# Reading a nanobody interface on a carbohydrate-binding domain

The binder covers a surface of strands and adjoining loops, where tryptophans, a phenylalanine and leucines lie among polar and acidic side chains. The target is a carbohydrate-binding domain-containing protein from Pseudomonadota, and the binder is a 125-residue nanobody.

Target sequence: MKILLTSLSLGAALTLGAADANAAEVIAIEQTDQAPLSDGRCGSEEWKLATKIELPAQVAVYLMHDRNSLFVCAKGKAEDYTVIDLYIEDAETGHFHNLHASAQLGQRLRTDKEWSETKFWELEDWSGFWVPYAGNEETEEGVRTKFLEGSHREIQVLRKKFVGNSWKMMIEVSGVHHEGKYGAQFIYPDNAVDIDESTWGTFSFSNSKSVRD

Starting nanobody: QVQLVESGGGSVQAGGSLRLSCVASGDTISNYAMGWFRQAPGKEREGVAALNTLVGKAYYADSVKGRFTVSLDNAKNTVYLQMNSLKPEDTALYYCAATPATRFGGSSDEFYDYWGQGTQVTVSA

Folding the sequences together gives this model.
Amino acid sequence: MKILLTSLSLGAALTLGAADANAAEVIAIEQTDQAPLSDGRCGSEEWKLATKIELPAQVAVYLMHDRNSLFVCAKGKAEDYTVIDLYIEDAETGHFHNLHASAQLGQRLRTDKEWSETKFWELEDWSGFWVPYAGNEETEEGVRTKFLEGSHREIQVLRKKFVGNSWKMMIEVSGVHHEGKYGAQFIYPDNAVDIDESTWGTFSFSNSKSVRD
Amino acid sequence: QVQLVESGGGSVQAGGSLRLSCVASGDTISNYAMGWFRQAPGKEREGVAALNTLVGKAYYADSVKGRFTVSLDNAKNTVYLQMNSLKPEDTALYYCAATPATRFGGSSDEFYDYWGQGTQVTVSA
């Protein structure tokens, strides 16, 4: 007795999960006329009009762009050692990129279902402030670089790095204190997963000056 | 504000060597990450070498790796580019550039805030 199992087309089931994921989380990034390169901090005047994402534990992420770059700054509390991780899909290749900024700058690539090892200090078309910069100060021994504490973290990504006027992106902020414990992490969009870009947000670059005048 | 002036360019035959200098004024050069860039006629400016004084690392473009060396002399407030085994394709206007040392400058000119006026290097066959 041969049971003729016609393989039921699962094609409808394969398309159901992807329908509107991108439309649910669209974030317009504010444009700036002046790049925020002065101090590696979110607290300056240049950030006042940035797109703001509020996270738990008094943590915030600020985003803005110009013609050439996306600027992202994570702001933690004074006691935090704020770490930022960006996850971005290269829409041209389908590969995932992880851009990491803490006291070290590093990147990872996911091409074949696994993340690569981190390549520290070997950056391609992005950068950041690995120690927040406060200018220089005069000392008896001469001029030296002045550092701020690690509660702010800034990343700059060149727009040429990835195709398109919008990017599929997930943001993780870690190294913060929450409920009396150090090491908390928070993710935007909520419940996003670093191996599934359908859970990520769509971050769009805008010419928003005409909309917000 | 730091100001940068390159020197040491010139004409040399293939296989020769040149040493470029970049003298900083108005600030201490060790407060910066330094980059060397070049632009050949009709081409886009490209990163050649970079030095971050705080992480103690130098970075080189693949086309010059093993032939070029970047170094720093704090006493003279100067960064150098030693160029050995020069090739005709190294012919370009060479620029020195700087960004705060707490920022990683790398090979992308977009990350550098301060620029010299350039020095010409010409390598003949």

Every structure and binding outcome here is a computed prediction, not a measurement. Numbering runs sequentially along each chain and follows no antibody scheme. All mutations are in the binder, and each mutant is compared with the baseline, the best design so far.

## 1. Phe111Glu

Phe111, in binding loop CDR3, rests against target Asp125, Trp126, Ser127, Gln156 and Leu158. Is the Phe111Glu mutant worse at binding than the baseline?

Prediction: Yes, it is far worse. No reliable bound arrangement emerges. Glutamate probably fits poorly because it removes a broad nonpolar face and brings negative charge near target Asp125.

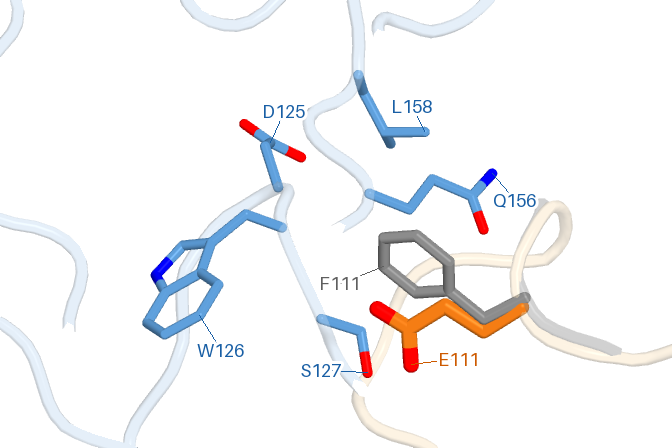
Phe111Glu is overlaid on the baseline pose, with the old side chain gray, the new one orange, and target residues including Asp125, Trp126 and Leu158 blue. The close-ups each come from a single predicted structure, whose polar contacts are dashed; the discussion ignores those that don't recur across predictions.

## 2. Arg103Tyr

Arg103 in CDR3 lies against target Phe129 and hydrogen-bonds to Gln156. Is there any binding benefit from Arg103Tyr?

Prediction: None, it is a liability. Tyrosine keeps both interactions and adds target Ser38, Ser127 and Gly128, so lost contacts cannot explain the result. Arginine's charge or flexibility may matter.

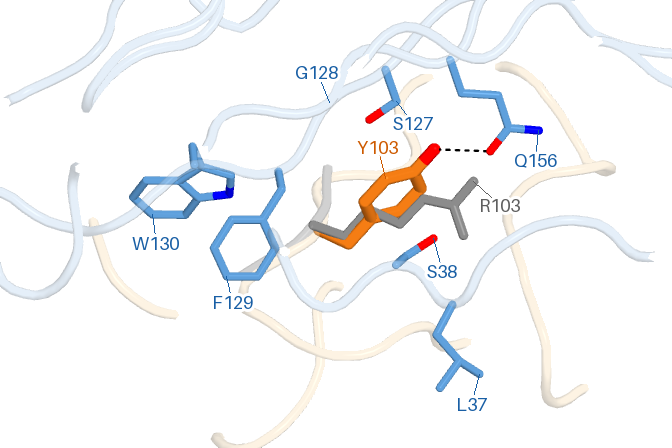
Arg103Tyr is shown with target Ser38, Phe129 and Gln156.

## 3. Thr102Leu + Phe104Asp + Glu110Asp

In CDR3, Thr102 touches target Val131, Tyr133 and Phe147, while its backbone hydrogen-bonds to Trp130. Phe104 meets target Trp121 and Leu123, with backbone bonds to Ser127 and Gly128. Glu110 contacts target Asn68 and Leu158. Is this triple mutant the better binder?

Prediction: No, it is predicted to be far worse, with no dependable pose. Placing aspartate against the target's Trp121 and Leu123 is a plausible cause, but this mutant cannot separate the three effects.

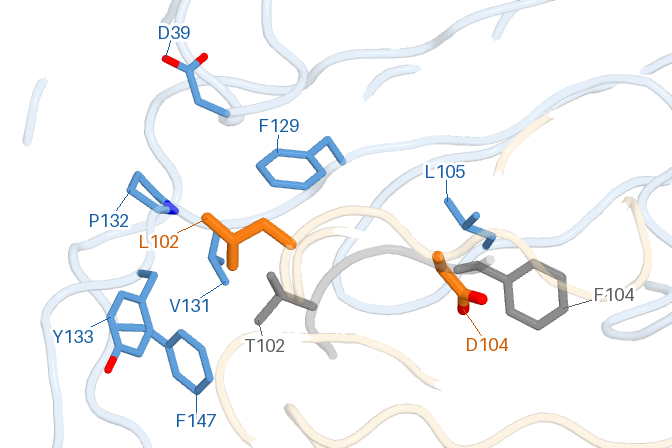
Thr102Leu and Phe104Asp appear with target Leu105, Phe129 and Tyr133.

## 4. Thr102Leu

The baseline still has Thr102 against target Val131, Tyr133 and Phe147. Does Thr102Leu alone strengthen, weaken or preserve binding?

Prediction: It strengthens binding, by this estimate, and joins the baseline. Leucine keeps the backbone bonds to target Trp130 and now lies against Phe129 and Pro132, whose nonpolar rings probably suit it. The preceding loss therefore likely involves one or both of the aspartates.

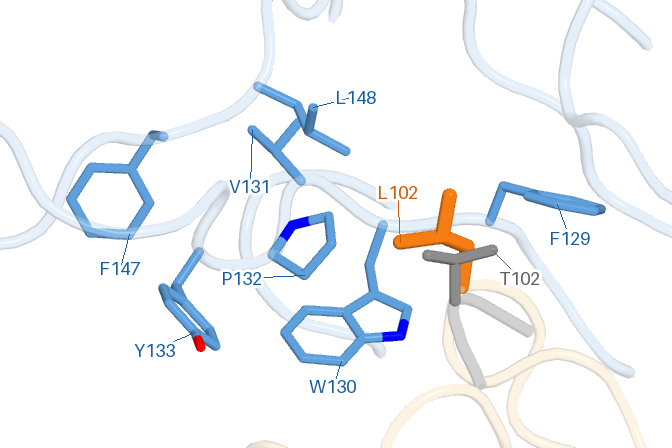
Thr102Leu is shown with target Phe129, Trp130 and Pro132.

## 5. Phe104Met

Phe104 sits against target Trp121 and Leu123, its backbone bonded to Ser127. Does Phe104Met help, hurt or make no difference?

Prediction: It hurts greatly. Methionine retains target Leu123 and Ser127 but loses Trp121. Binder Leu102 gains packing against target Trp130, while binder Ala101 loses its bond to that residue and binder Tyr59 leaves target Glu122. The aromatic ring may help seat the whole loop.

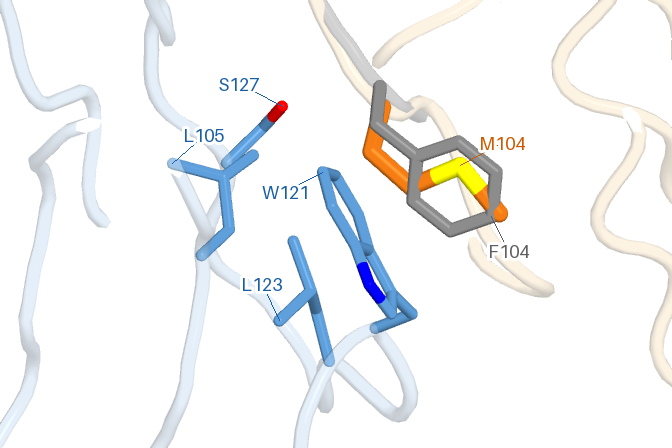
Phe104Met appears beside target Trp121, Leu123 and Ser127.

## 6. Tyr59Leu

Tyr59 in CDR2 leans on target Trp121 and Glu122. Does the Tyr59Leu mutant bind worse than the baseline?

Prediction: Yes, far worse. Leucine touches the same residues, although binder Ala101 loses its backbone bond to target Trp130. The local contacts do not explain so large a drop.

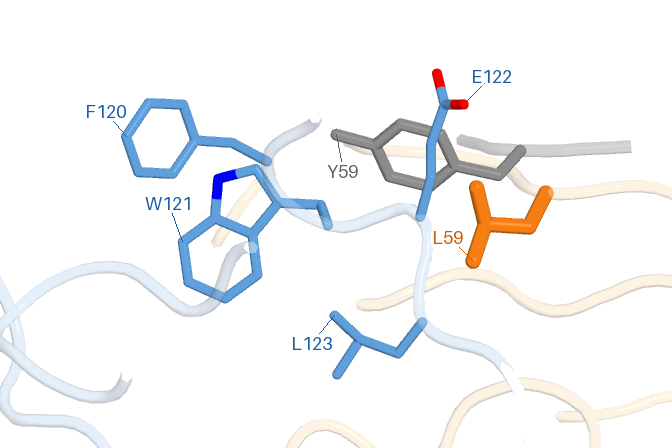
Tyr59Leu is shown with target Trp121 and Glu122.

## 7. Asn52Asp

Asn52 in CDR2 contacts target Trp130. Does Asn52Asp bring any binding benefit?

Prediction: None, it is a major liability. The nanobody can no longer be placed with confidence. Because the two side chains have similar shapes, the likely cost is burying a negative charge beside the tryptophan.

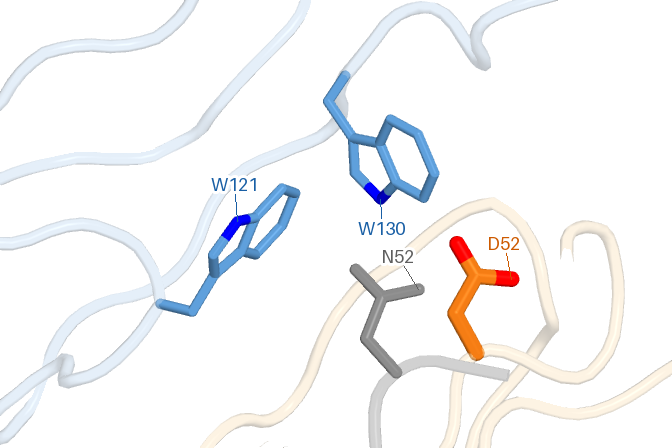
Asn52Asp appears with target Trp121 and Trp130.

## 8. Pro100Leu + Leu102Phe + Ser108His

In CDR3, Pro100 grazes target Ser38. Leu102 contacts target Phe129 and Pro132 and bonds to Trp130, while Ser108 hydrogen-bonds to target Asp125. Does this combination make a better binder?

Prediction: No, a far worse one. Leu100 reaches target Asp39 and Phe129, and His108 keeps its bond while adding packing against target Asp125 and Leu158. However, Phe102 loses target Pro132 and a bond to Trp130, and binder Tyr59 loses target Glu122. The added bulk may shift the loop, but no single mutation can be blamed.

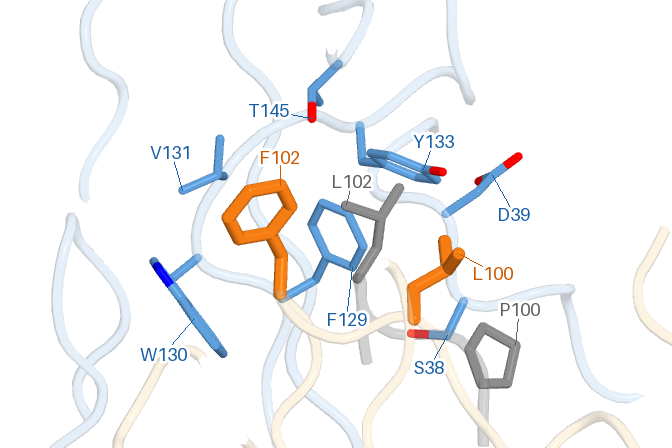
Pro100Leu and Leu102Phe are shown with target Asp39, Phe129 and Trp130.

## 9. Ser107Glu

Ser107 in CDR3 only brushes target Leu123. Would you expect Ser107Glu to strengthen, weaken or preserve binding?

Prediction: It weakens binding, by this estimate. Glutamate finds no lasting partner. Binder Asp113 gains a hydrogen bond to target Ser38, while binder Tyr59 loses target Glu122. The target's acidic Glu122, Glu124 and Asp125 may repel the added charge.

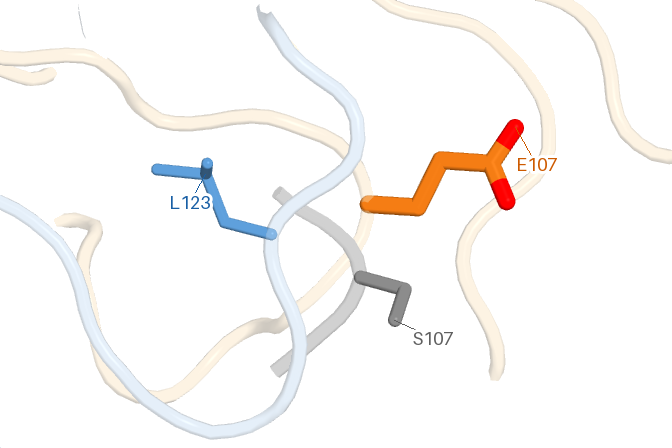
Ser107Glu appears beside target Leu123.

## 10. Ser108Pro

Ser108 forms a hydrogen bond with target Asp125. Is Ser108Pro helpful, harmful or neutral?

Prediction: Very harmful. The modelled complex becomes uncertain. Proline lacks both a hydroxyl and a backbone NH, and it restricts loop shape, so it may disrupt bonding and geometry together.

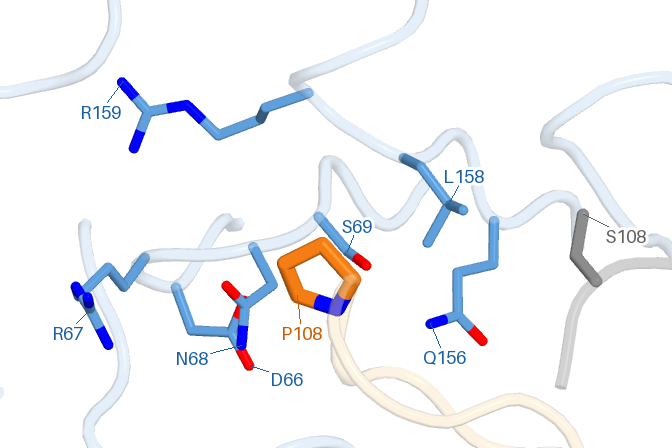
Ser108Pro is overlaid on the baseline pose with target Asn68, Gln156 and Leu158.

## 11. Leu54Phe + Tyr59Trp + Arg103Tyr

In CDR2, Leu54 touches target Trp130, and Tyr59 touches target Trp121 and Glu122. Arg103 contacts target Phe129 and bonds to Ser38 and Gln156. Is this mutant worse at binding than the baseline?

Prediction: Yes, much worse. Phe54 adds target Pro132, but Trp59 makes no stable contact. Tyr103 gains target Ser127 and Gly128 while losing Phe129 and the Ser38 bond. Arg103Tyr is unfavorable alone in the starting design and may contribute, though its share here is unknown.

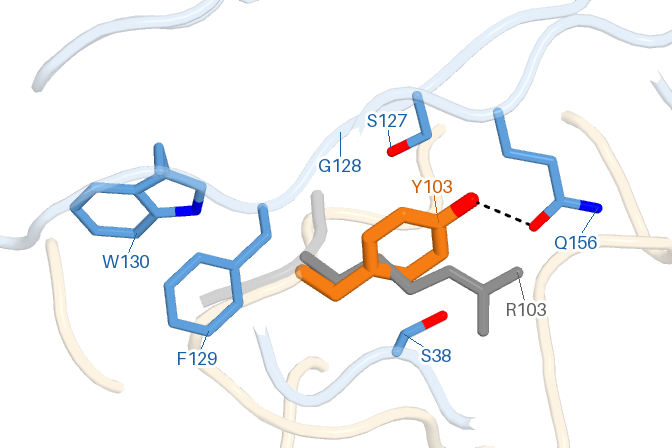
Arg103Tyr is shown with target Ser38, Ser127, Gly128 and Gln156.

## 12. Phe111Ile

Phe111 still spans target Asp125, Trp126, Ser127, Gln156 and Leu158. Is any binding gained with Phe111Ile?

Prediction: None, it is a severe liability, and no convincing pose results. Since isoleucine and glutamate both fare badly, this site seems to need the reach and flat shape of the ring, beyond simple hydrophobicity.

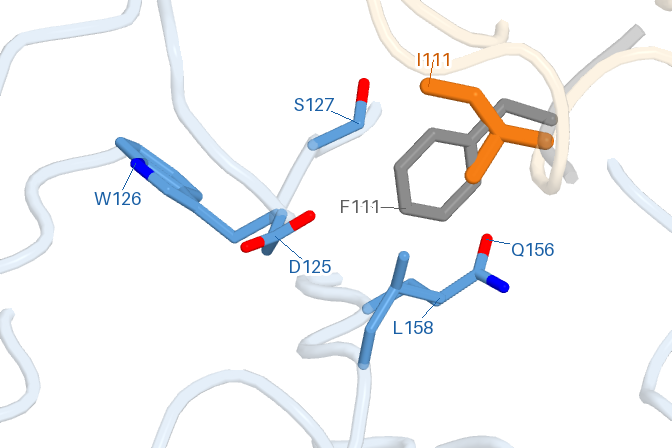
Phe111Ile appears with target Trp126, Gln156 and Leu158.

## 13. Tyr59Met

Tyr59 remains against target Trp121 and Glu122. Is the Tyr59Met mutant the better binder?

Prediction: Yes, it is predicted better and becomes the baseline. Methionine touches only target Glu122, so the contacts alone do not explain the gain. Its flexible, unbranched chain may settle more easily here than leucine or a ring.

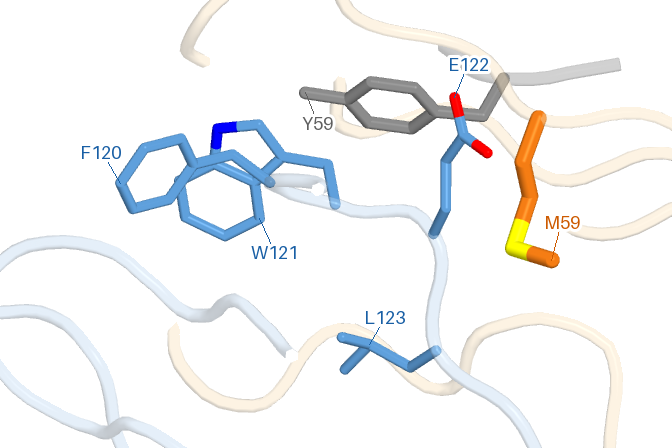
Tyr59Met is shown with target Trp121, Glu122 and Leu123.

## 14. Glu110Phe

Glu110 now touches target Leu158 and forms a salt bridge with Lys160. Does Glu110Phe strengthen, weaken or preserve binding?

Prediction: It strengthens binding, by this estimate, and is carried forward. Phenylalanine lies against target Asn68 and Leu158. Covering this patch probably outweighs the salt bridge, an interaction often worth little when exposed to water.

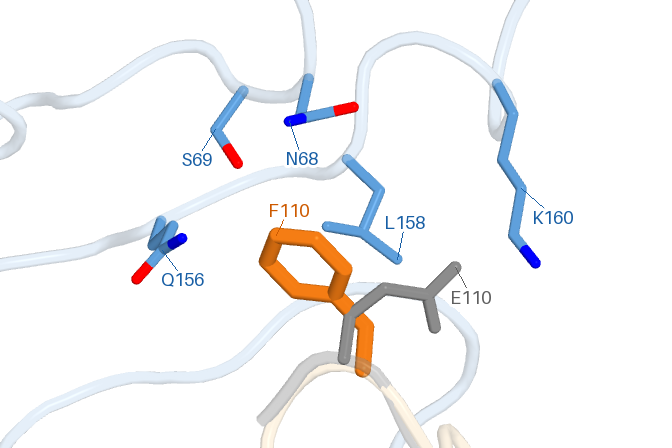
Glu110Phe appears with target Asn68, Leu158 and Lys160.

## 15. Arg103Gly

Arg103 rests on target Ser38 and Phe129, hydrogen-bonding to the serine. Does Arg103Gly help, hurt or leave binding unchanged?

Prediction: It hurts badly, leaving no trustworthy pose. Glycine removes the side chain and may also loosen CDR3 between binder Leu102 and Phe104.

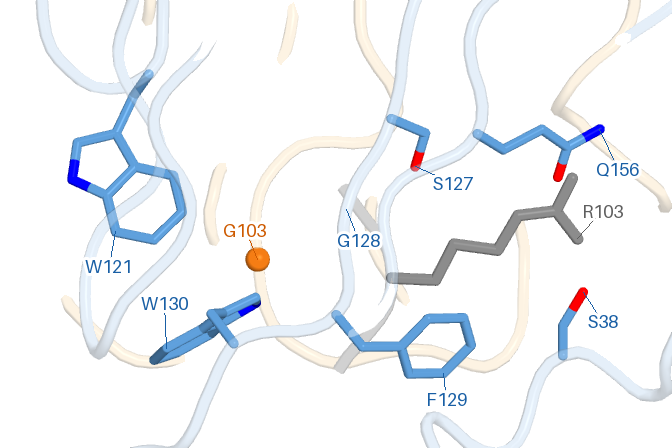
Arg103Gly is overlaid on the baseline pose with target Ser38, Phe129 and Gln156.

## 16. Ala33Ser + Val55Leu + Thr99Ile

Val55 in CDR2 contacts target Trp121 and Trp130. Ala33 in CDR1 and Thr99 in CDR3 have no consistent target partners. Is this mutant worse at binding than the baseline?

Prediction: No, it is better, and all three mutations are kept. Leu55 meets the same tryptophans, Ser33 still has no steady partner, Ile99 skims target Ser127, and binder Met59 gains target Leu123. Fuller nonpolar packing may help, but no mutation can be credited individually.

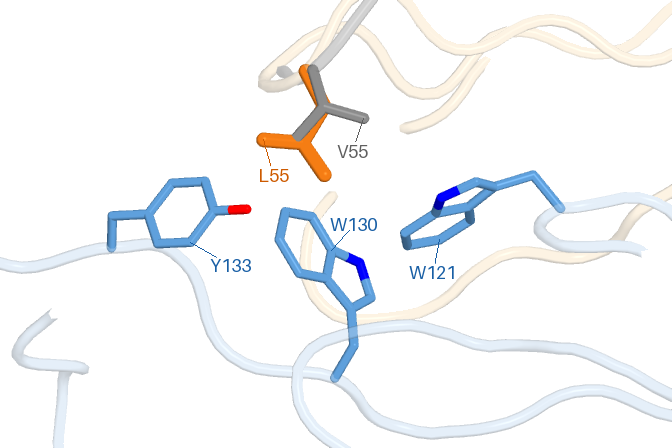
Val55Leu is shown with target Trp121, Trp130 and Tyr133.

## What this target wants

The best design carries Ala33Ser + Val55Leu + Tyr59Met + Thr99Ile + Thr102Leu + Glu110Phe. It has a confidently modelled interface and is predicted to bind far better than the start.

Final nanobody: QVQLVESGGGSVQAGGSLRLSCVASGDTISNYSMGWFRQAPGKEREGVAALNTLLGKAMYADSVKGRFTVSLDNAKNTVYLQMNSLKPEDTALYYCAAIPALRFGGSSDFFYDYWGQGTQVTVSA

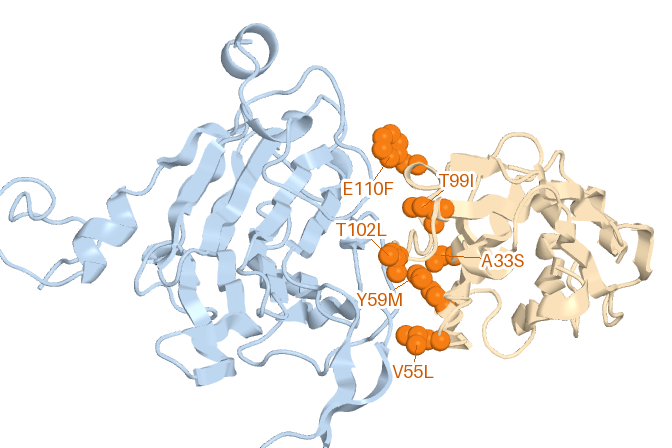
The final complex shows the target in pale blue and the binder in pale orange, with mutated side chains as orange spheres.

The predictions favor a CDR3 whose backbone bonds to target Ser127 and Trp130, anchored by Phe104 against target Trp121 and Leu123 and by Phe111 against target Trp126 and Leu158. They prefer nonpolar Leu102 at target Phe129 and Pro132, and Phe110 at target Asn68 and Leu158. They also keep polar residues: a long, charged Arg103, a small Ser107, and Ser108 bonded to target Asp125.

In CDR2, they favor neutral Asn52 and aliphatic residues at 54 and 55 around the target's tryptophans, with flexible methionine at 59. They disfavor acidic side chains at binder positions 52, 107 and 111, loss of the rings at 104 and 111, leucine at 59, tyrosine or glycine at 103, and proline at 108.